Target, a SpoIIE family protein phosphatase from Euryarchaeota (possibly a single domain of it): MKFGTASRPVSGKYNGDMYIIKEFNHKVLISVIDGLGHGKRAAVASSRCIKSIEEHYKEELAEILKHCDNDIRKTSGVVIGIISIDIEHSTISFAGVGNISARLVGKNPTHFISRDGIVGYNFPEIKEYTYPYTKGDTILMHSDGISSGVVEYPLLKIKSQDVEATASEILRLYGRDNDDATVIVAR

Starting design, an 89-residue minibinder: MKKFNKKKIREFLDSLSKEELKSAYNVVYKIMKRFGLDAEPEEDLSPNPGVNVILGKKIWDLLDDDDDDEEFLEFFMDLLKKEIKKRLQ

Predicted complex (target, then binder):
Amino acid sequence: MKFGTASRPVSGKYNGDMYIIKEFNHKVLISVIDGLGHGKRAAVASSRCIKSIEEHYKEELAEILKHCDNDIRKTSGVVIGIISIDIEHSTISFAGVGNISARLVGKNPTHFISRDGIVGYNFPEIKEYTYPYTKGDTILMHSDGISSGVVEYPLLKIKSQDVEATASEILRLYGRDNDDATVIVAR
Amino acid sequence: MKKFNKKKIREFLDSLSKEELKSAYNVVYKIMKRFGLDAEPEEDLSPNPGVNVILGKKIWDLLDDDDDDEEFLEFFMDLLKKEIKKRLQ
């Protein structure tokens, strides 16, 4: 798989949005984390969540999220989406809390659904859904700092487009000025 | 430098509907419980599942980097309780 990533803070040097990509045992884990608040406060929440995922990324998605909820107490909390791709069995799974957007783009488009809540102090029952995944499908994940109009970006569906360039262009065209903004394009 | 931005906080409170005000109270109550702060319920306010994420984000956006989280939560909870009594009587 190829990954394109773009992320920038709303201002200053502290980014409350973070992401992590892990490739292991014919699987891929992709997560976007949006720490609540701004500046250092948000970055602390997201950073602790990243550290929790680094320790548990091989577990089931619901368990990863449960660890995050326990590990980021006394922070502003996060919203988070996690995708797991099983390359061997050609499946994609998603679990999310809050408003991270995650989609398959292409022939069989899928919009993954998160549970309402905030990891850290409003943790819902997690539901993990598994769907078929076709090699070469485009995966789009982003924080709410990226406008929902991104789904209409014409080069998103073009398989020959470089994913790094696509992610950078999406951030430039659809990144909101009033929020940290993060996008991942995987193919 | 230890003062919260009271103008910003007042504008935020004034922007809330009655339902959003109850939901903001619930969000702050849940945060305070996880922080181990005393969050005595003013009344039997049920959680409002709508707008929790958006309100949570807006509430934390009221703080600047140098504001103390626990001092803010206590201050803001008192303000929410007063506003609820004022508008929902």

The site consisted mostly of target loops. In the starting model, binder helix 2 lay against target Arg73 to Thr75 and Gly120 to Asn122. Helix 3 reached target Asp34, Leu36, Ser76, Asn99 and Asp144, while the following loop and helix 4 gathered around target Arg41.

All structures and effects on binding here were computed rather than measured. Each step tested a binder mutation against the reference, meaning the best design up to that point.

## Step 1: Asp65

The loop mutation p.Asp65Lys was predicted to have a neutral influence on binding. Asp65 had only grazed target His38 to Arg41, and lysine merely brushed Arg41. Such a peripheral position apparently tolerated a charge reversal. The starting design remained the reference.

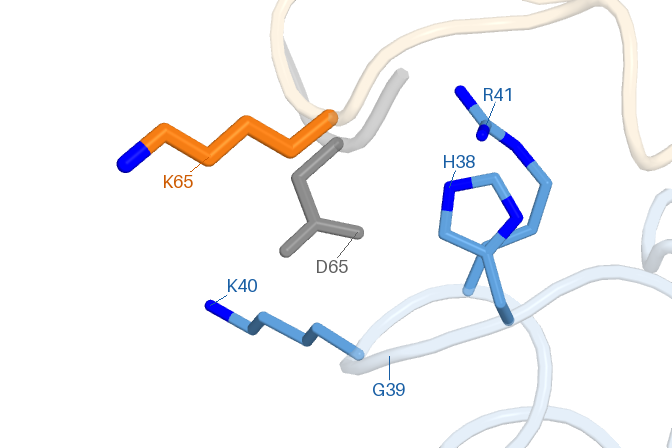
p.Asp65Lys near target His38, Gly39, Lys40 and Arg41, with the old side chain gray, the new one orange and target residues blue. Throughout, dashed lines are the polar contacts of just the one model drawn; some don't hold up in repeat predictions, and the text doesn't count them.

## Step 2: Asp64

Variant p.Asp64Gln came out likely on par with the reference and was not kept. This loop residue hydrogen-bonded to target Arg41 through its backbone, which glutamine could do equally well. Elsewhere, binder Val53 gained packing on target Val79, and binder Arg34 lost its hydrogen bond to the backbone of target Asp69.

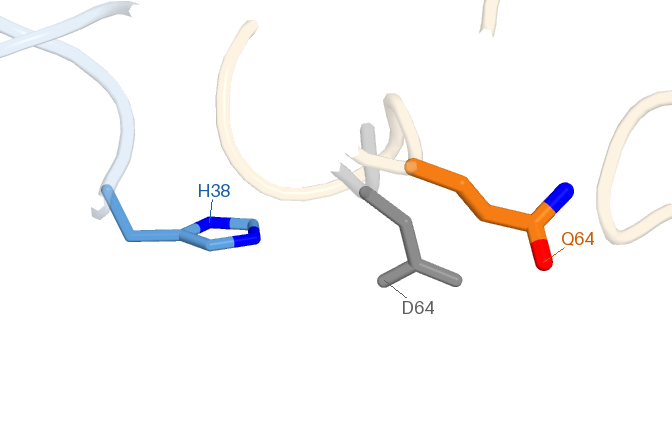
p.Asp64Gln with target His38.

## Step 3: Trp60

For p.Trp60Met, the computed call was far worse, and it was dropped. In helix 3, Trp60 had packed against target Leu36, Arg41 and Ser76 and hydrogen-bonded to Tyr121 and the Ser76 backbone. The methionine variant could not be placed on the target with confidence. Methionine lacks the broad ring and its NH donor, so it probably could not tie these parts of the site together.

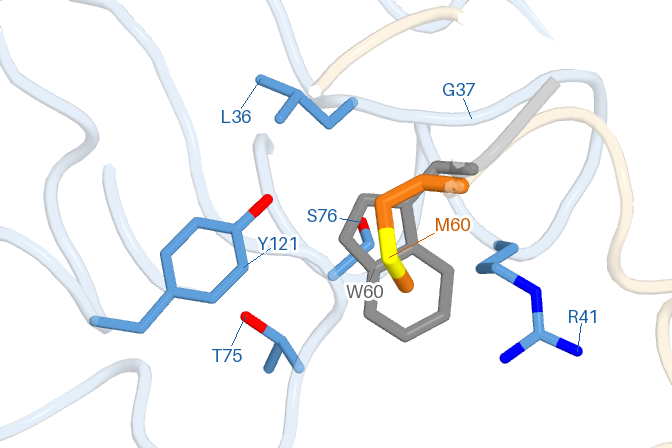
p.Trp60Met with target Leu36, Gly37, Arg41, Thr75, Ser76 and Tyr121.

## Step 4: Asp64

By prediction, p.Asp64Arg left the binder holding the target about as tightly, so the reference stayed. The backbone hydrogen bond to target Arg41 survived, while binder Arg34 again lost its bond to the target Asp69 backbone. With acidic, neutral and basic residues faring alike, position 64 seemed to contribute through its main chain.

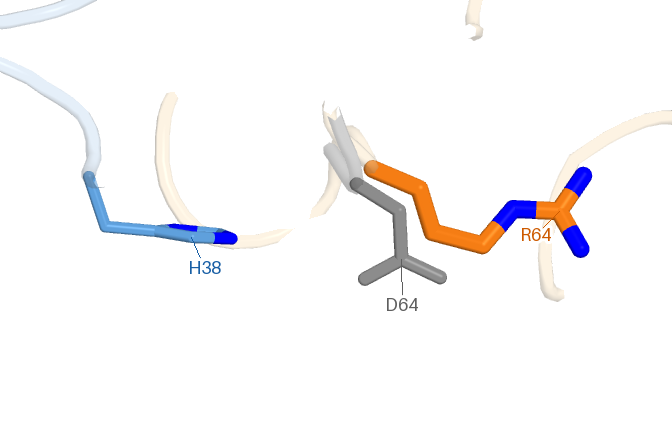
p.Asp64Arg with target His38.

## Step 5: Lys30

Under p.Lys30Met, modelled binding was essentially unaffected, and the mutation was set aside. Lys30 in helix 2 had both packed on and hydrogen-bonded to target Asn122. Methionine preserved only the packing, and binder Val53 gained contact with target Val79. The lysine's hydrogen bond appeared dispensable.

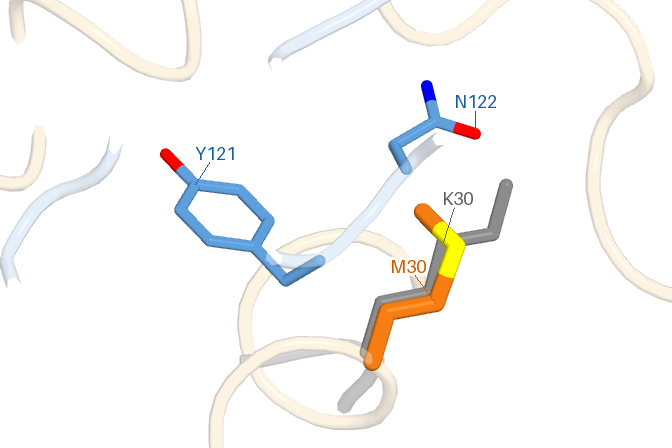
p.Lys30Met with target Tyr121 and Asn122.

## Step 6: Leu63

With p.Leu63Lys present, the binder's hold was expected to loosen greatly, and the variant was discarded. Leu63, in the loop, had packed on target Arg41 and made a backbone hydrogen bond to His38. Lysine lost both and put a positive charge near Arg41, while binder Asp64 and Asp67 lost their backbone bonds to that arginine. Replacing a hydrophobic side chain with a charged one may have unsettled the whole loop.

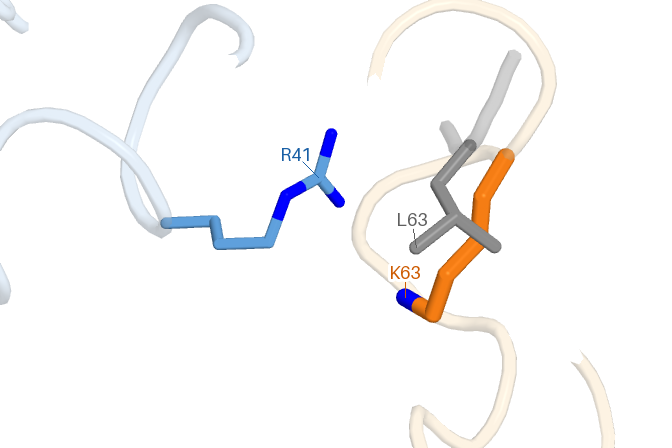
p.Leu63Lys with target Arg41.

## Step 7: Asp69

The helix 4 mutation p.Asp69Met was predicted to disfavor binding and was not kept. Binder Asp69 had formed a salt bridge with target Arg41, whereas methionine only packed against it. Binder Asp65 gained contacts with target Lys40 and Arg41, and binder Lys30 lost its hydrogen bond to target Asn122. The new contacts apparently could not replace the charge pair.

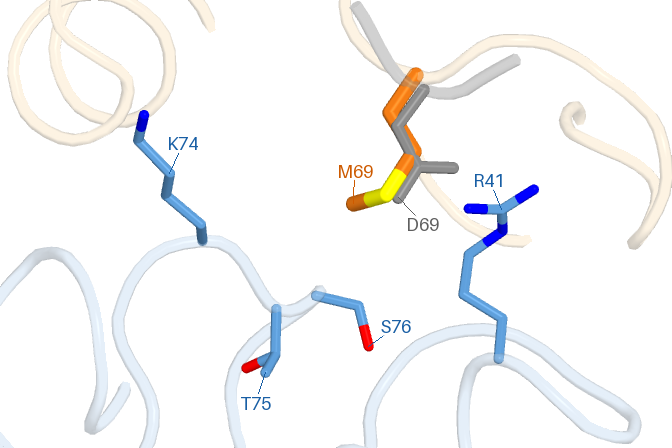
p.Asp69Met with target Arg41, Lys74, Thr75 and Ser76.

## Step 8: Val53

Variant p.Val53Thr was logged as likely tighter and became the reference. Val53 in helix 3 had made only glancing contacts. Threonine packed on target Gly98 and Asn99, hydrogen-bonded to Asp116 through both side chain and backbone, and bonded to the Gly117 backbone. Neighboring binder Asn52 also gained packing and hydrogen bonds with Asp116. Threonine is close to valine in shape but carries a hydroxyl, which probably suited these polar loops.

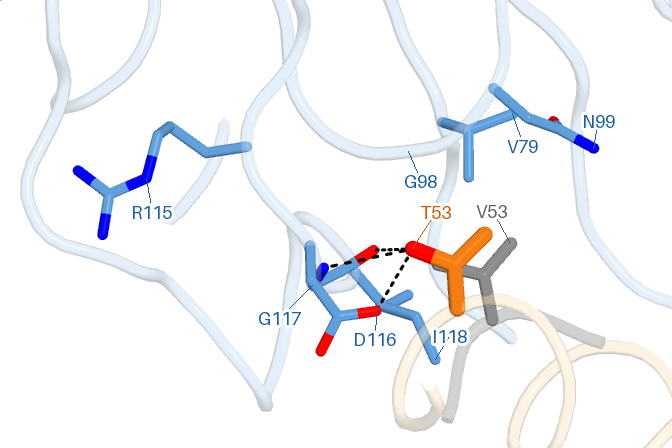
p.Val53Thr with target Val79, Gly98, Asn99, Arg115, Asp116, Gly117 and Ile118.

## Step 9: Asp61

For p.Asp61Arg, the computed call was no real difference, and it was not adopted. Asp61 in helix 3 had just skimmed target Gly37. Arginine packed on Gly37 and His38, made a backbone hydrogen bond to His38 and formed a salt bridge with target Asp179. The added contacts brought no evident gain, perhaps because of the cost of immobilizing and desolvating a long, charged side chain.

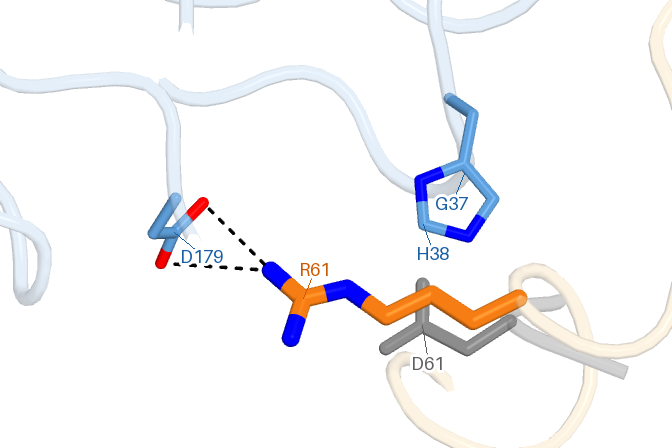
p.Asp61Arg with target Gly37, His38 and Asp179.

## Step 10: Val51

According to the prediction, p.Val51Leu left the binder gripping the target more tightly, and it joined Thr53 in the reference. At this helix 3 position, both residues made only marginal contact with target Asp116. Binder Asn52 gained a hydrogen bond to target Asn122 but stopped packing on Asp116, and binder Lys30 stopped packing on Asn122. These contacts did not clearly explain the gain, although leucine's greater helix propensity may have helped.

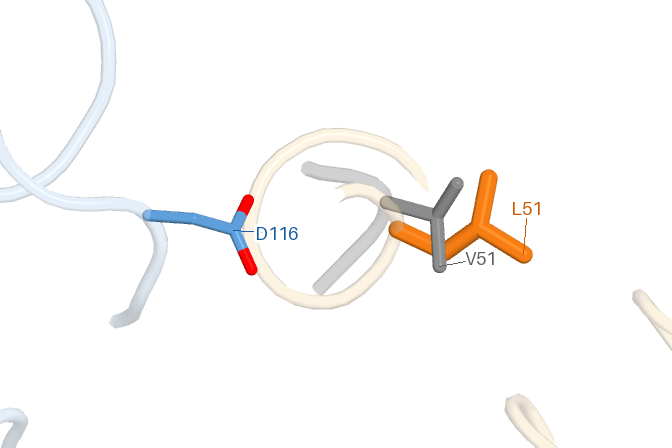
p.Val51Leu with target Asp116.

## Step 11: Lys57

Under p.Lys57Arg, modelled binding was worse, so lysine stayed. From helix 3, Lys57 had formed salt bridges with target Asp34 and Asp144, packed on Leu36 and Val79, and hydrogen-bonded to Asn99. Arginine lost the Asp144 and Val79 contacts, and, among other shifts, binder Asn52 lost its hydrogen bonds to target Asp116. With the charge unchanged, the bulkier guanidinium group probably fitted less well between the aspartates.

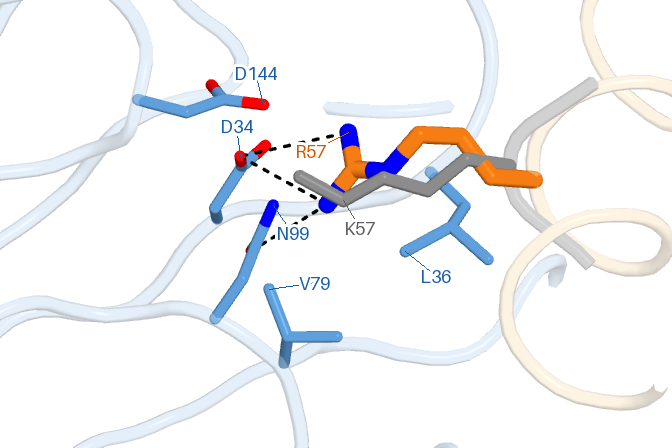
p.Lys57Arg with target Asp34, Leu36, Val79, Asn99 and Asp144.

## Step 12: Phe35

With p.Phe35Tyr in place, the binder's grip was expected to hold steady, and the reference was unchanged. Both rings packed from helix 2 onto target Lys74 and Thr75. Tyrosine added a hydrogen bond to the Lys74 backbone, which may simply have replaced one to water.

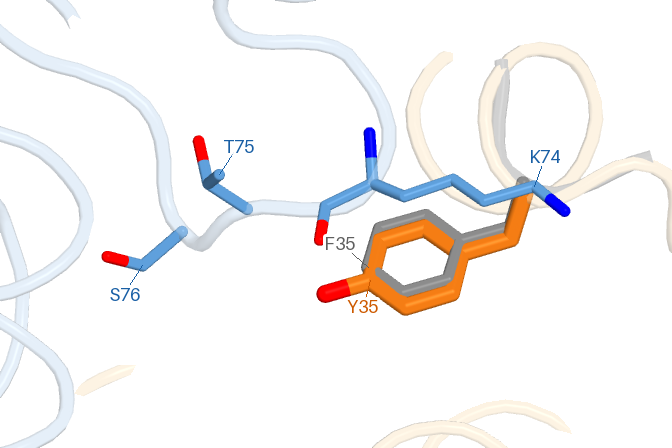
p.Phe35Tyr with target Lys74, Thr75 and Ser76.

## Step 13: Ile31

The helix 2 mutation p.Ile31Ala had a neutral predicted influence on binding and was not retained. Alanine still packed on target Tyr121, as isoleucine had, and binder Lys30 gained packing on Tyr121 and Asn122. That neighbor may have made up for the lost bulk.

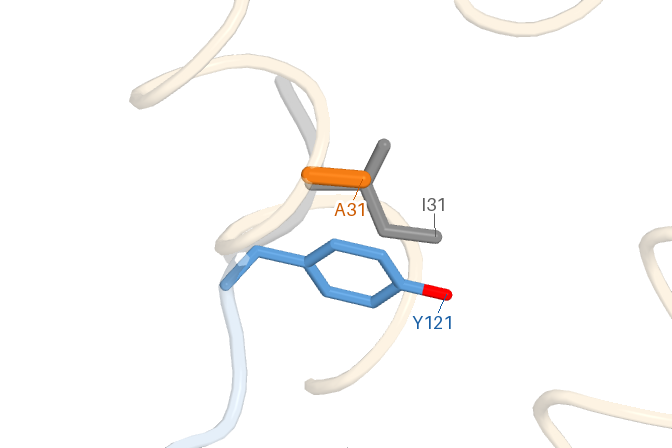
p.Ile31Ala with target Tyr121.

## Step 14: Asn52

Variant p.Asn52Ala was likely on par with the reference and was set aside. Asn52 in helix 3 had made side-chain hydrogen bonds to target Asp116 and Asn122 and packed on the latter. Alanine kept only the backbone bond to Asp116. The amide's contacts therefore seemed optional, or were offset by alanine's preference for helices.

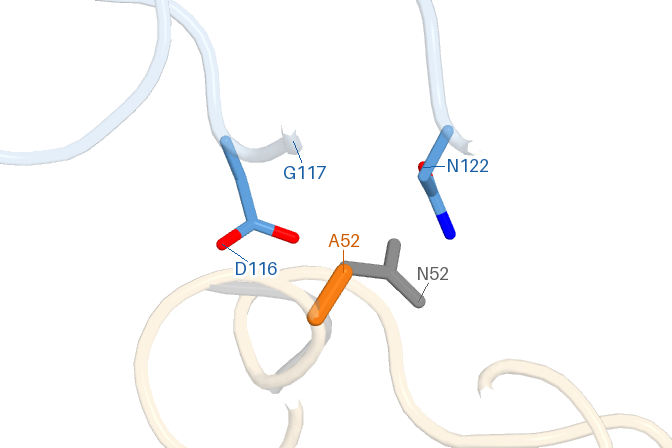
p.Asn52Ala with target Asp116, Gly117 and Asn122.

## Step 15: Leu63

For p.Leu63Glu, the computed call was far worse, and leucine stayed. Glutamate kept the packing on target Arg41 and added a salt bridge to it, plus a backbone hydrogen bond to His38, so the contacts did not explain the loss. Since lysine had also fared badly, repulsion from Arg41 could not be the common cause. More plausibly, this loop position needed a hydrophobic residue and tolerated neither charge.

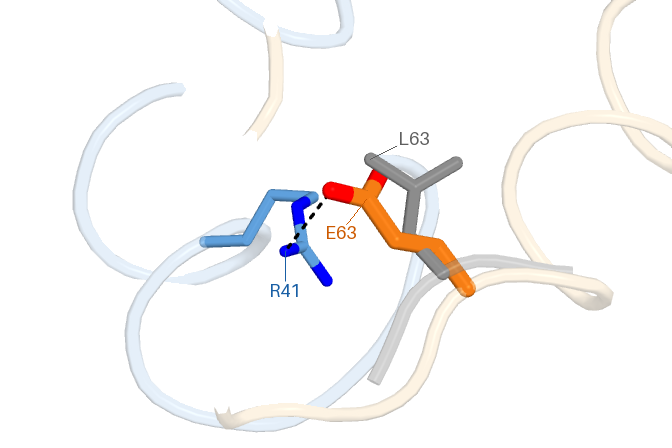
p.Leu63Glu with target Arg41.

## Step 16: Asp44

In the prediction, p.Asp44Asn left the binder holding on about as tightly, and it was not carried forward. Neither residue at this loop position made a persistent contact with the target, consistent with the charge mattering little here.

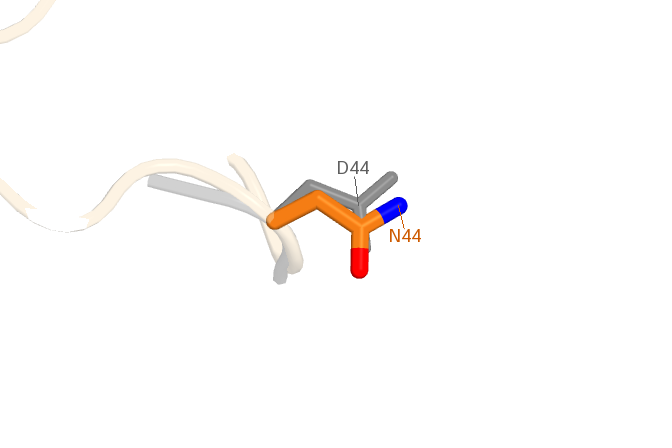
p.Asp44Asn, with no target residue close enough to be drawn.

## Step 17: Asp61

Under p.Asp61Ile, modelled binding was worse, and the reference stood. Both residues packed on target His38, but binder Asn52 lost its hydrogen bonds to target Asp116 and Asn122. Binder Lys30 gained a bond to Asn122, and binder Asp65 one to the target Lys40 backbone. Because arginine had been tolerated here, a hydrophobic, beta-branched residue may have shifted helix 3, though the cause remained uncertain.

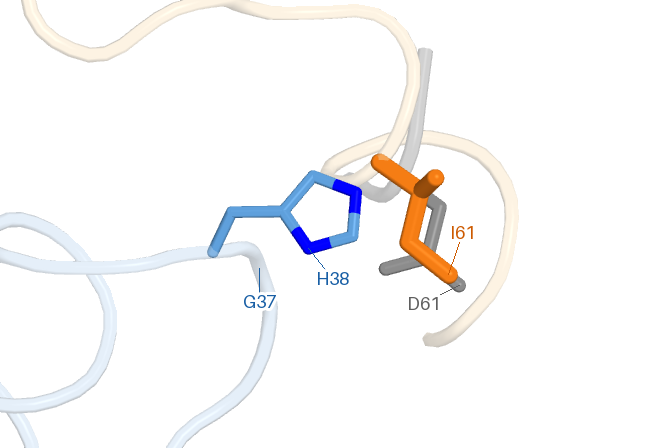
p.Asp61Ile with target Gly37 and His38.

## Final design

The best design overall was p.Val51Leu/p.Val53Thr, predicted to bind better than the start and modelled with a confident interface.

Final sequence: MKKFNKKKIREFLDSLSKEELKSAYNVVYKIMKRFGLDAEPEEDLSPNPGLNTILGKKIWDLLDDDDDDEEFLEFFMDLLKKEIKKRLQ

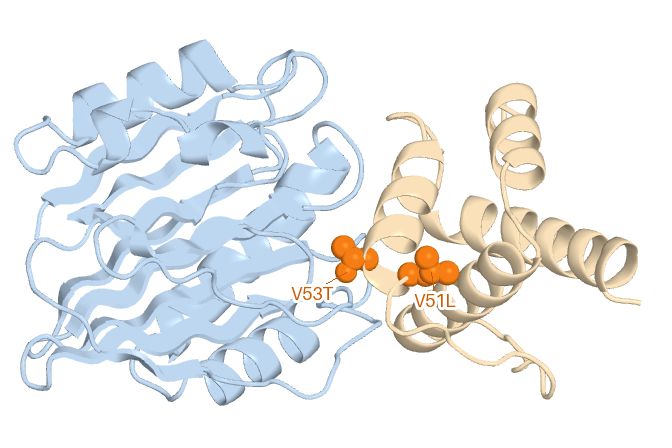
The whole final complex, with the target pale blue, the binder pale orange and the side chains that differ from the start as orange spheres.

## What the target favored

The predictions favored an interface carried by binder helix 3 and the residues around target Arg41. Position 60 called for tryptophan, spanning target Leu36, Arg41, Ser76 and Tyr121. Position 57 called for lysine, pairing with target Asp34 and Asp144. At 53, threonine's small polar side chain suited target Asp116 and Gly117, and leucine was preferred to valine at 51, for unclear reasons. Target Arg41 was best met by hydrophobic Leu63, acidic Asp69 and the backbone of binder residues 64 and 67.

Binder positions 30, 31, 35, 44, 52, 64 and 65 tolerated the substitutions tried, and extra polar contacts did not by themselves improve predicted binding. The predictions argued most strongly against replacing Trp60 with methionine or putting either charge at 63. They also disfavored arginine at 57, isoleucine at 61 and giving up the salt bridge from binder Asp69.